Interviewer: This site on a bacterial phosphatase mixes greasy helical surfaces with charged and polar groups. How does a binder cover the first without leaving the second short of partners?

Designer: That is the problem for this 69-residue minibinder. All structures and effects here come from comparing computed models, not from measurement.

Interviewer: The target sequence is: MSAWIKNIFGFILNQFKRLYPSYFQSNNLTKVFNYYYVPGLFATSGQPNVHQLNLIAESDYEVVINLAPTSILEGSIIDEKKILTSKGVIYVHIPVNFKKPLITNFDKFVENIKQNKNKKIWVHCAANMRVSAFVYKYRRDELGLEDKDINKDLKAIWTPNNTWQSFLNLE

The starting binder, our first reference, is: QRKRKLILLLAFLYDLAEFVSVAIEDLEEQVKKSGDEGSEDARELRVFREFYAFVKIMERIIKRKIRRQ

Modelled complex:
């Protein structure tokens, strides 16, 4: 079974968790879809549901960075910004087109991390694919870490396709 | 409310279709590289193409139900 079949089943389950959060009320944030803690930096994941957003806010996270594009339908039904900001969390939204990630998206990501250093940060998108690539590029290019030390954290989520390999090589 | 759940389901279907399209693109590249239309990748590609078409049908059905609300 390919990684795509596994990821699609996980994505479908996560969408049921978003539709029926009362059936999926774990208080363990490691259960957020495609959760991955990046050592010494921040927590990363796919899309949290409403219960999980509240739990993030109540678990001393001070900043949430969302790299997923906003659907107008989702924005009118689930107001992630309002949920988080009503609890004092700084919400940063940098919508990244999966088929055309831009260096300017990355520059905004780096800027917001630097502006919020020493704060507890959660970074998410839909499935952690955008985020894991952005975090890899940040650790390599901004922190000077070597591929051999950080590649495993990216590969835990996915193997970037040609588009995302090209993005990782942008200066 | 039922209309609210239908809107969330439609948003879910849009996101799923995008995710499946990325898988289709990757599998198309793998099949092109191998040249093997009998491979497991080629079999999966046909399955994902059919699933994508199904998801698009579901989008249309849910959109009609939302308009009737």
């Amino acid at each position: 079974m390919s990684a795509w079949i596994k990821n699609i089943f996980g994505f479908i389950l996560n969408q049921f968790k978003r539709l029926y959060p009362s059936y999926f009320q774990s208080n363990n944030l490691t259960k957020v879809f495609n959760y991955y803690y990046v050592p010494g930096l921040f927590a990363t994941s796919g899309q949290p549901n409403v219960h999980q957003l509240n739990l993030i806010a109540e678990s001393d996270y001070e900043v949430v960075i969302n790299l997923a594009p906003t659907s107008i339908l989702e924005g009118s039904i689930i107001d992630e910004k309002k949920i988080l900001t009503s609890k004092g969390v700084i919400y940063v939204h940098i919508p990244v087109n999966f088929k055309k990630p831009l260096i300017t998206n990355f520059d905004k990501f780096v800027e917001n991390i630097k502006q919020n250093k020493n704060k507890k940060i959660w970074v998410h998108c839909a499935a952690n694919m955008r985020v894991s690539a952005f975090v890899y590029k940040y650790r390599r290019d901004e922190l000077g870490l070597e591929d051999k030390d950080i590649n495993k954290d990216l590969k835990a989520i996915w193997t970037p396709n040609n588009t995302w390999q090209s993005f990782l090589n942008l200066e | 409310q039922r209309k609210r759940k239908l809107i969330l389901l439609l948003a879910f279907l849009y996101d799923l279709a995008e995710f499946v399209s990325v898988a289709i693109e990757d599998l198309e590249e793998q099949v092109k590289k191998s040249g093997d239309e009998g491979s497991e990748d080629a079999r999966e590609l046909r399955v994902f193409r059919e699933f994508y078409a199904f998801v698009k049908i579901m989008e249309r059905i849910i959109k009609r139900k939302i308009r009737r609300q």

In the binder's first helix, L9 only grazes target L19. Evaluate the effect of L9M on affinity.

Designer: No discernible effect is predicted, so the reference stays. M9 finds no steady partner, although binder D15 gains a salt bridge to target R18. This position seems too peripheral for the swap to matter.

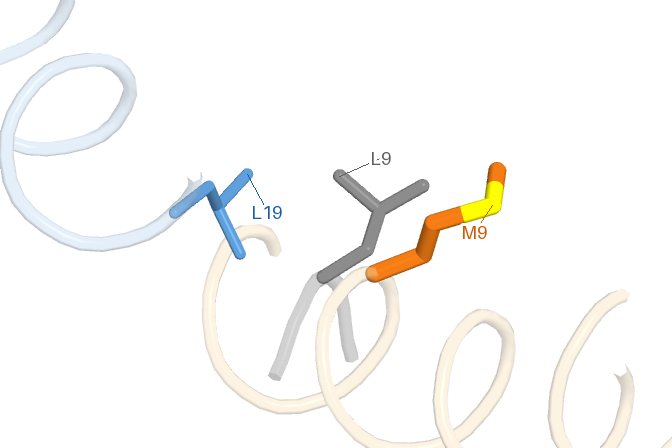
L9M near target L19, with the old side chain gray, the new one orange and target residues blue. Each close-up shows one of several predicted models, with close polar atoms joined by dashes; the text follows the consensus of the predictions, so the two can differ.

Interviewer: Binder E18 brushes target F98 and R130, A23 rests on target W4, and F48, in the second helix, covers target W4, I5 and I8. Would E18Q, A23S and F48D together mature affinity?

Designer: No, predicted affinity erodes sharply, and we keep the reference. No reliable bound arrangement emerges. A carboxylate against that greasy patch is a plausible culprit, but the substitutions aren't separated.

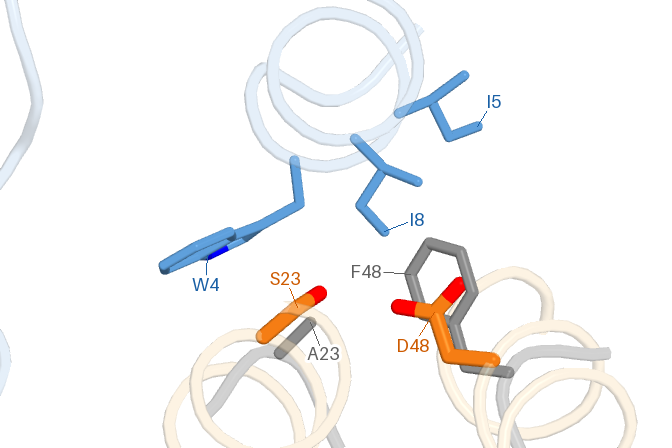
F48D and A23S with target W4, I5 and I8.

Interviewer: Binder E44 hydrogen-bonds to target S2 and lies against I5. E44L plus A23W, beside target W4: good idea or bad?

Designer: Bad idea; modelled binding drops, so neither is kept. W23 touches target W4 and M129, and L44 touches W4, but the S2 bond goes and binder D26 loses its hold on W4. The added bulk may crowd the target's tryptophan.

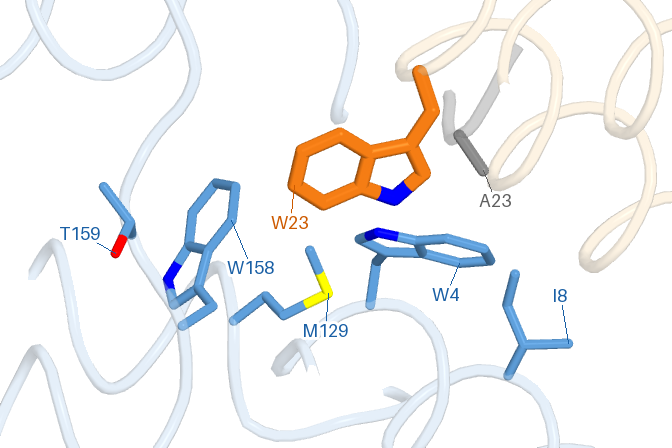
A23W among target W4, I8, M129, W158 and T159.

Interviewer: Binder D15 sits against target F11. How would you describe the impact of D15E?

Designer: Strongly positive, the prediction says, and this becomes the reference. E15 keeps F11 while hydrogen-bonding to target Q15 and forming a salt bridge with R18. The extra methylene probably brings the carboxylate comfortably within reach of both.

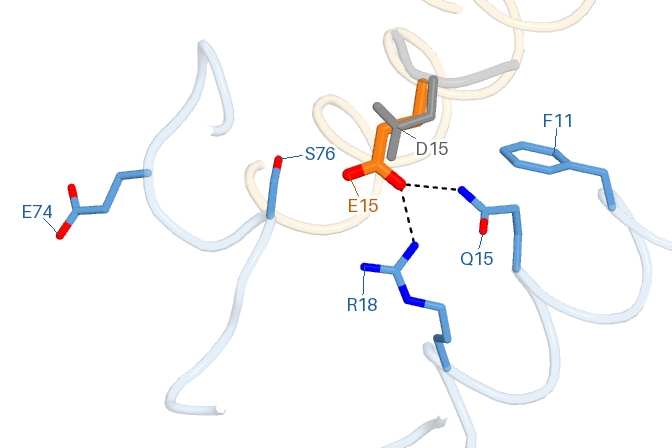
D15E with target F11, Q15, R18, E74 and S76.

Interviewer: Binder L10 touches target L73, E29 hydrogen-bonds to target N162, and F51 leans on target I12. Would it bind better or worse after L10S, E29N and F51D?

Designer: Much worse, by prediction, so the reference stands. The model cannot place the binder with confidence. Turning two hydrophobic contacts polar could explain that, though E29N may contribute.

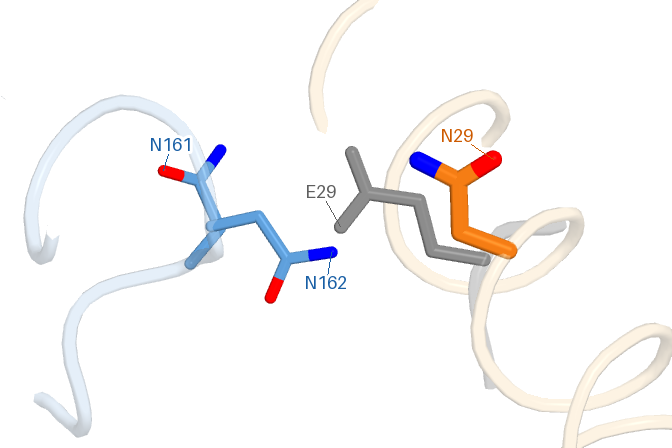
E29N near target N161 and N162, with the variant laid onto the earlier design's pose.

Interviewer: Binder V20 skims target I8, and E25 makes a salt bridge with target K99. Should I expect V20T and E25V to leave binding intact?

Designer: Intact, in the model, and the reference is unchanged. T20 still skims I8, V25 loses K99, and binder F51 picks up I8. The salt bridge may be worth little, or its loss may be offset.

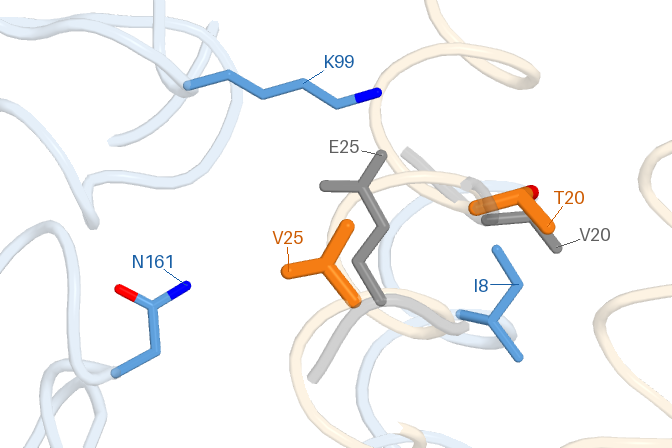
E25V and V20T with target I8, K99 and N161.

Interviewer: Binder I7 has no regular partner in the reference, while E15 engages target F11, Q15 and R18. Evaluate I7R with E15T.

Designer: Predicted affinity decreases steeply, with no trustworthy complex, and both are dropped. Threonine is probably too short for the polar partners of E15, but the arginine could share the blame.

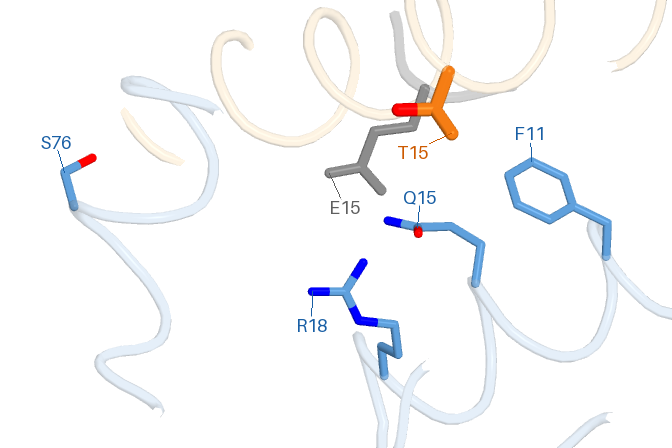
E15T with target F11, Q15, R18 and S76.

Interviewer: Binder F19 nestles among target W4, N7, I8, F11, A127 and M129. Would F19L mature affinity alongside E15M and E29R, at the positions facing target R18 and N162?

Designer: No, computed affinity falls a long way, so we keep the reference. M15 retains only F11, L19 loses N7 and A127, and R29 merely brushes the target around N162. Binder E25 also releases K99. Lost polar bonds and a less filled pocket could both matter.

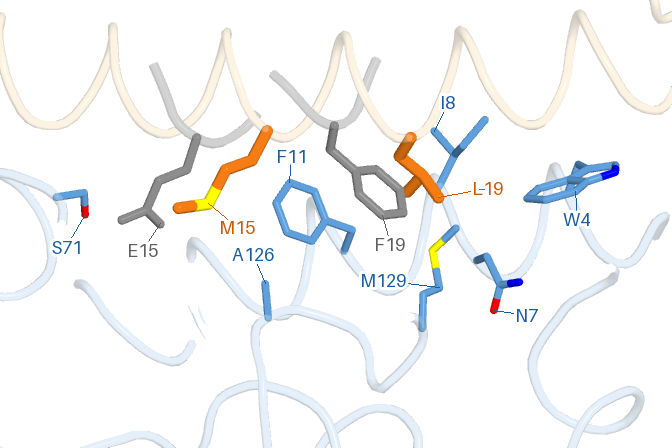
F19L and E15M with target W4, N7, I8, F11, S71 and M129.

Interviewer: Binder A11 touches target L73, L27 touches target W4, and E29 bonds to target N162. A11G, L27M and E29K: good idea or bad?

Designer: Bad idea; predicted binding drops heavily, and none is retained. M27 stays on W4, but G11 and K29 make no lasting contact, and binder E25 again loses target K99. Glycine may also loosen the helix.

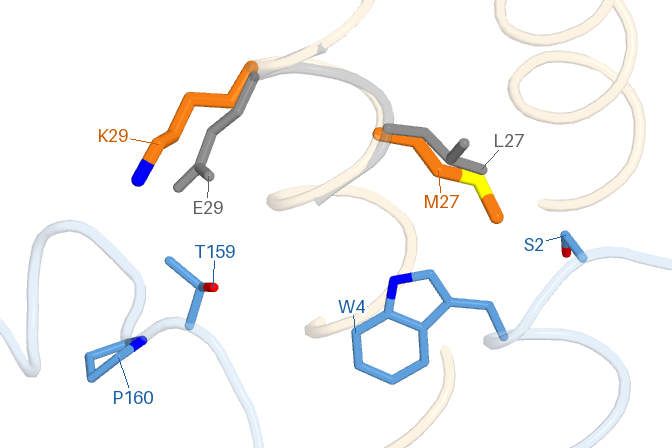
E29K and L27M near target S2, W4, T159 and P160, with the old binder laid onto the new pose.

Interviewer: Binder V22 contacts target W4 and F98, while E18 and V47 have no steady partners. What is the impact of E18Y, V22L and V47M?

Designer: Positive, according to the model, and all three enter the reference. Y18 lies against target K99, L22 adds K99 to its contacts, and M47 reaches target I5. Binder E15 also gains target S71 and L73. Larger side chains seem to fill vacant space, including along the lysine's hydrocarbon stem, though the credit is collective.

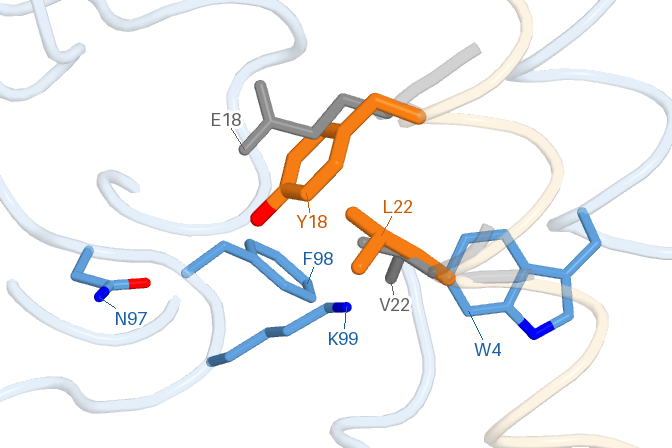
V22L and E18Y with target W4, N97, F98 and K99.

Interviewer: Binder L16 fits against target F11 and I12. Better or worse after L16F?

Designer: Worse, the model suggests, so leucine stays. F16 on the binder keeps target I12 but trades F11 for I8. A flat, rigid ring apparently suits this spot less well than a branched aliphatic chain.

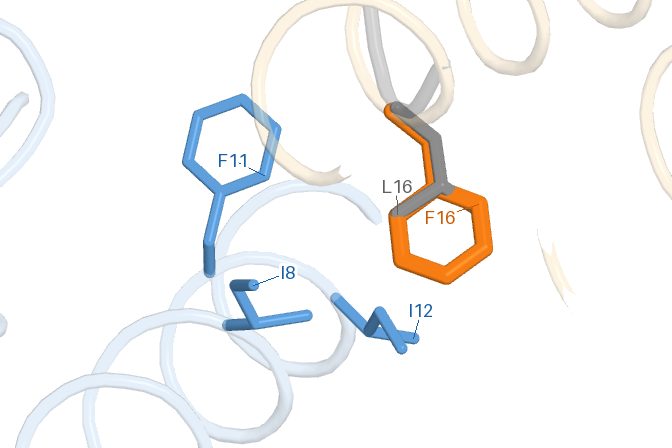
L16F with target I8, F11 and I12.

Interviewer: Binder F19 now contacts target N7, I8, F11, A127 and M129. Should I expect F19Y to leave binding intact or change it?

Designer: Expect a large change for the worse, and the reference holds. Y19 loses target N7, while binder Y18, V20 and L22 lose target K99, I8 and W4, respectively. Only a hydroxyl is added, so I infer a snug pocket that accommodates it poorly, disturbing the neighbors.

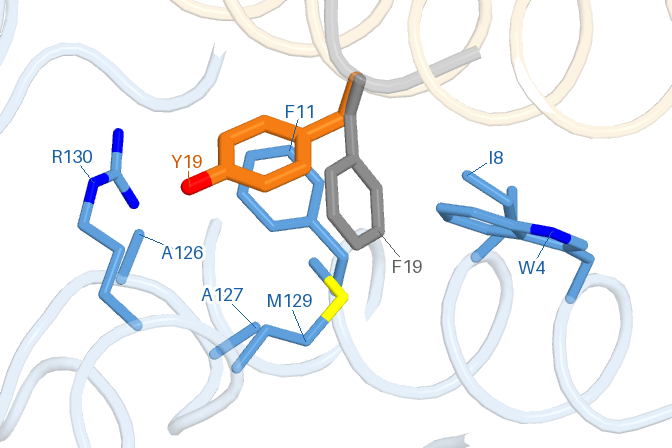
F19Y among target W4, I8, F11, A127, M129 and R130.

Interviewer: Binder Y18 and E25 both engage target K99, and E44 holds target S2 and I5. Evaluate Y18I, E25K and E44K.

Designer: Predicted affinity decreases greatly, and no convincing complex forms, so these are set aside. K25 might repel target K99, but removing the tyrosine ring or reversing the charge at 44 could matter too.

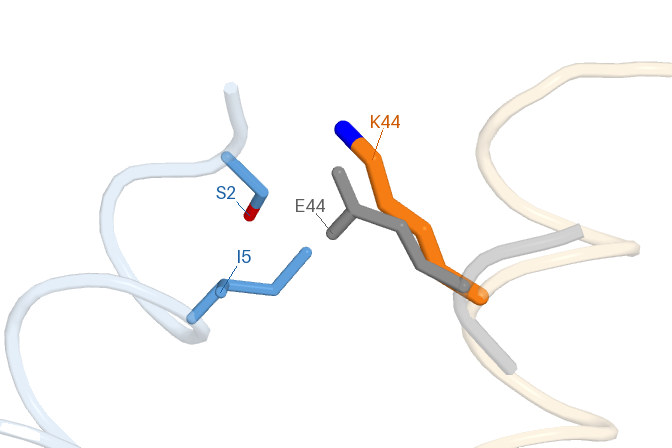
E44K beside target S2 and I5.

Interviewer: Binder L16 touches target F11 and I12, V20 touches I8, and A23 touches W4. Would L16W, V20F and A23T mature affinity?

Designer: No, they erode it severely in the model, and the reference remains. There are new contacts: W16 reaches target F16 and bonds to Q15, F20 adds I12, and T23 bonds to W4. But W16 leaves F11, and binder E15 loses its salt bridge to target R18. The combined bulk probably shifts the helix.

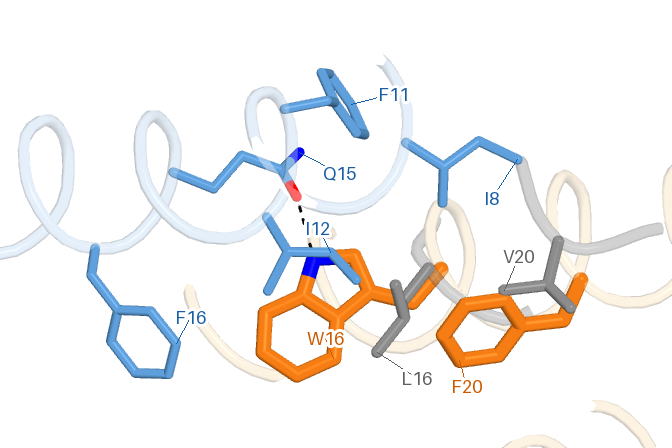
L16W and V20F with target I8, F11, I12, Q15 and F16.

Interviewer: Binder L8 rests on target I77, and F48 spans target W4, I5 and I8. L8R with F48V: good idea or bad?

Designer: Good idea; predicted affinity rises, making this the reference. R8 still meets I77, and V48 keeps only I8. Binder F19 regains target W4, and F12 reaches target L19, while a few other contacts lapse. A smaller hydrophobe at 48 might let the helices settle, but the contacts don't clearly explain the gain.

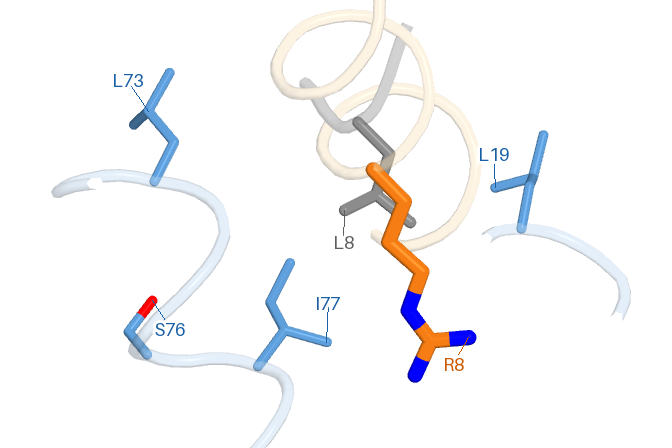
L8R with target L19, L73, S76 and I77.

Interviewer: Binder E25 pairs with target K99, E44 bonds to the side chain and backbone of target S2, and F51 covers target I8 and I12. How would you describe E25A, E44V and F51A?

Designer: Strongly negative in the prediction, so they go no further. A25 and A51 lose their partners, and V44 touches S2 and I5 without hydrogen bonds. Since E25V was tolerated in an earlier pair, I suspect the missing ring or the lost S2 bonds.

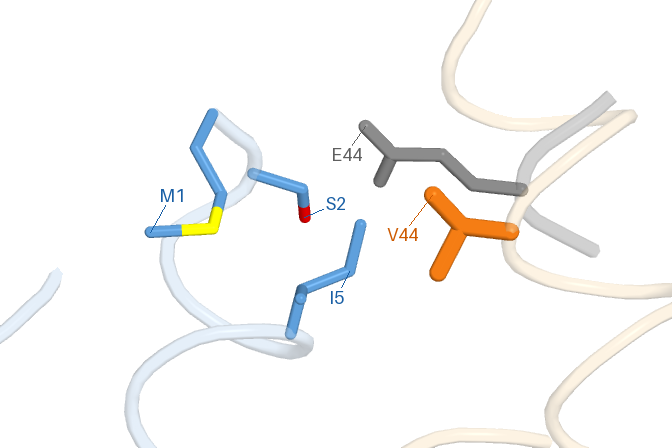
E44V with target M1, S2 and I5.

Interviewer: Binder E15 bonds to target Q15, S71 and R18, E25 to K99, and E29 to N162. Better or worse after E15M, E25T and E29Q?

Designer: Far worse, as modelled, with no dependable placement, and we keep the reference. Methionine cannot reproduce the polar network at 15, which is my leading guess, although two other acids disappear with it.

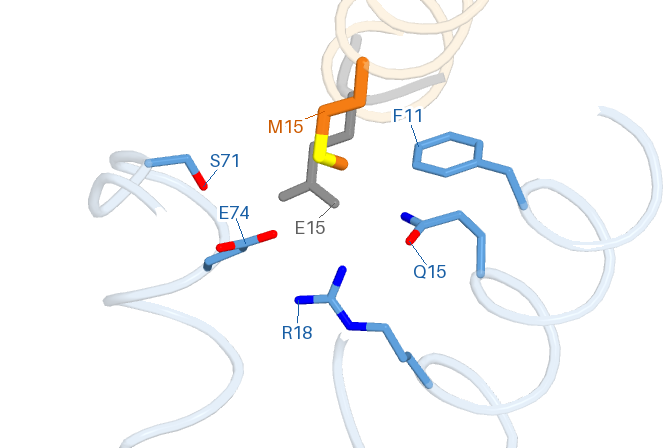
E15M with target F11, Q15, R18, S71 and E74.

Interviewer: Binder L9 grazes target L19, F12 contacts target Q15, R18 and L19, and L16 contacts target F11 and I12. Should I expect L9F, F12M and L16I to change binding?

Designer: Yes, for the better in the model, and the reference takes all three. F9 only brushes target L19 and Y20. M12 lies on target Q15, F16 and L19, while I16 keeps F11 and I12 and adds Q15. Flexible methionine and compact isoleucine may follow the target helix more closely, though no substitution is isolated.

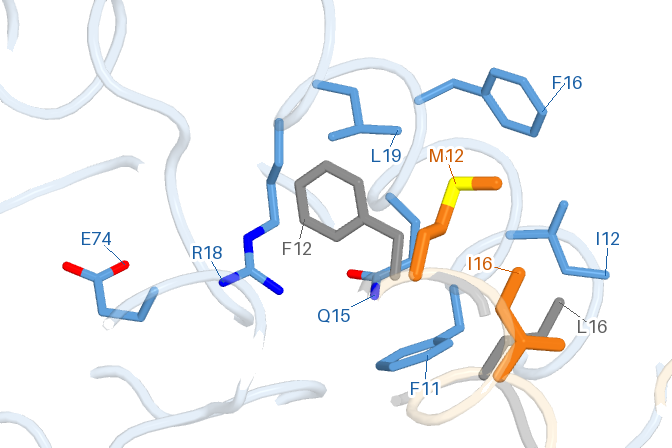
F12M and L16I with target F11, I12, Q15, F16, R18 and L19.

Interviewer: Binder E15 now bonds to target Q15, R18, S71 and the backbone of I72 and L73. E29 bonds to target N162, and E44 to S2. Evaluate E15Q, E29Y and E44H.

Designer: No discernible effect on predicted affinity, so the reference stays. The binder's Q15 hydrogen-bonds to target Q15, R18 and S71. Y29 and H44 keep touching their partners without hydrogen bonds. This suggests that reach and hydrogen bonding matter more than charge at 15, and that the bonds at 29 and 44 are replaceable.

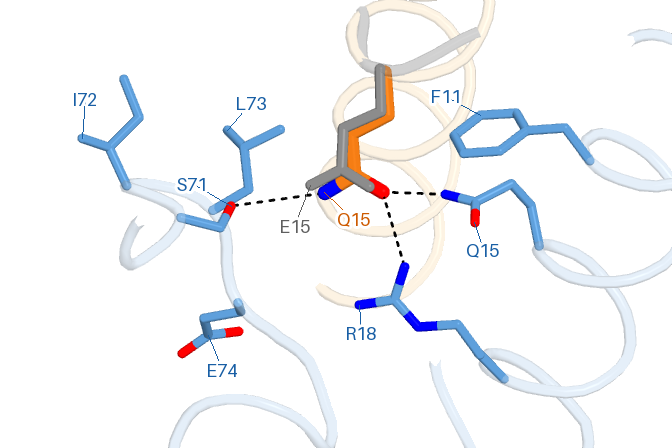
E15Q with target F11, Q15, R18, S71, I72 and L73.

Interviewer: Which design comes out best overall?

Designer: The one carrying L8R, L9F, F12M, D15E, L16I, E18Y, V22L, V47M and F48V. Its modelled interface is confident, and it is predicted to bind far better than the start.

Its sequence is: QRKRKLIRFLAMLYEIAYFVSLAIEDLEEQVKKSGDEGSEDARELRMVREFYAFVKIMERIIKRKIRRQ

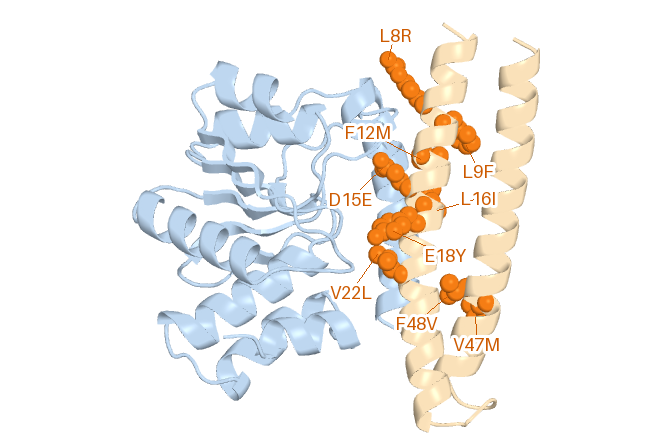
The whole final complex, with the target pale blue, the binder pale orange and side chains that differ from the start as orange spheres.

Interviewer: So what does this target want from a binder?

Designer: The predictions favor a closely fitted hydrophobic core with a long polar residue beside it. The clearest preferences are phenylalanine at binder position 19, among target W4, I8, F11 and M129, glutamate or perhaps glutamine at 15, facing target Q15, R18 and S71, and a branched aliphatic residue at 16, against target F11 and I12.

With less certainty, since these changed in groups, they favor methionine at 12, tyrosine at 18 and leucine at 22 toward target K99, alanine at 11 and 23, and hydrophobes at 48 and 51 over target I8 and I12. Binder positions 9, 25, 29 and 44 allow some variation.

They disfavor a hydroxyl on the ring at 19, aromatic bulk at 16, a short or nonpolar residue at 15 and, tentatively, acids against the target's hydrophobic helix.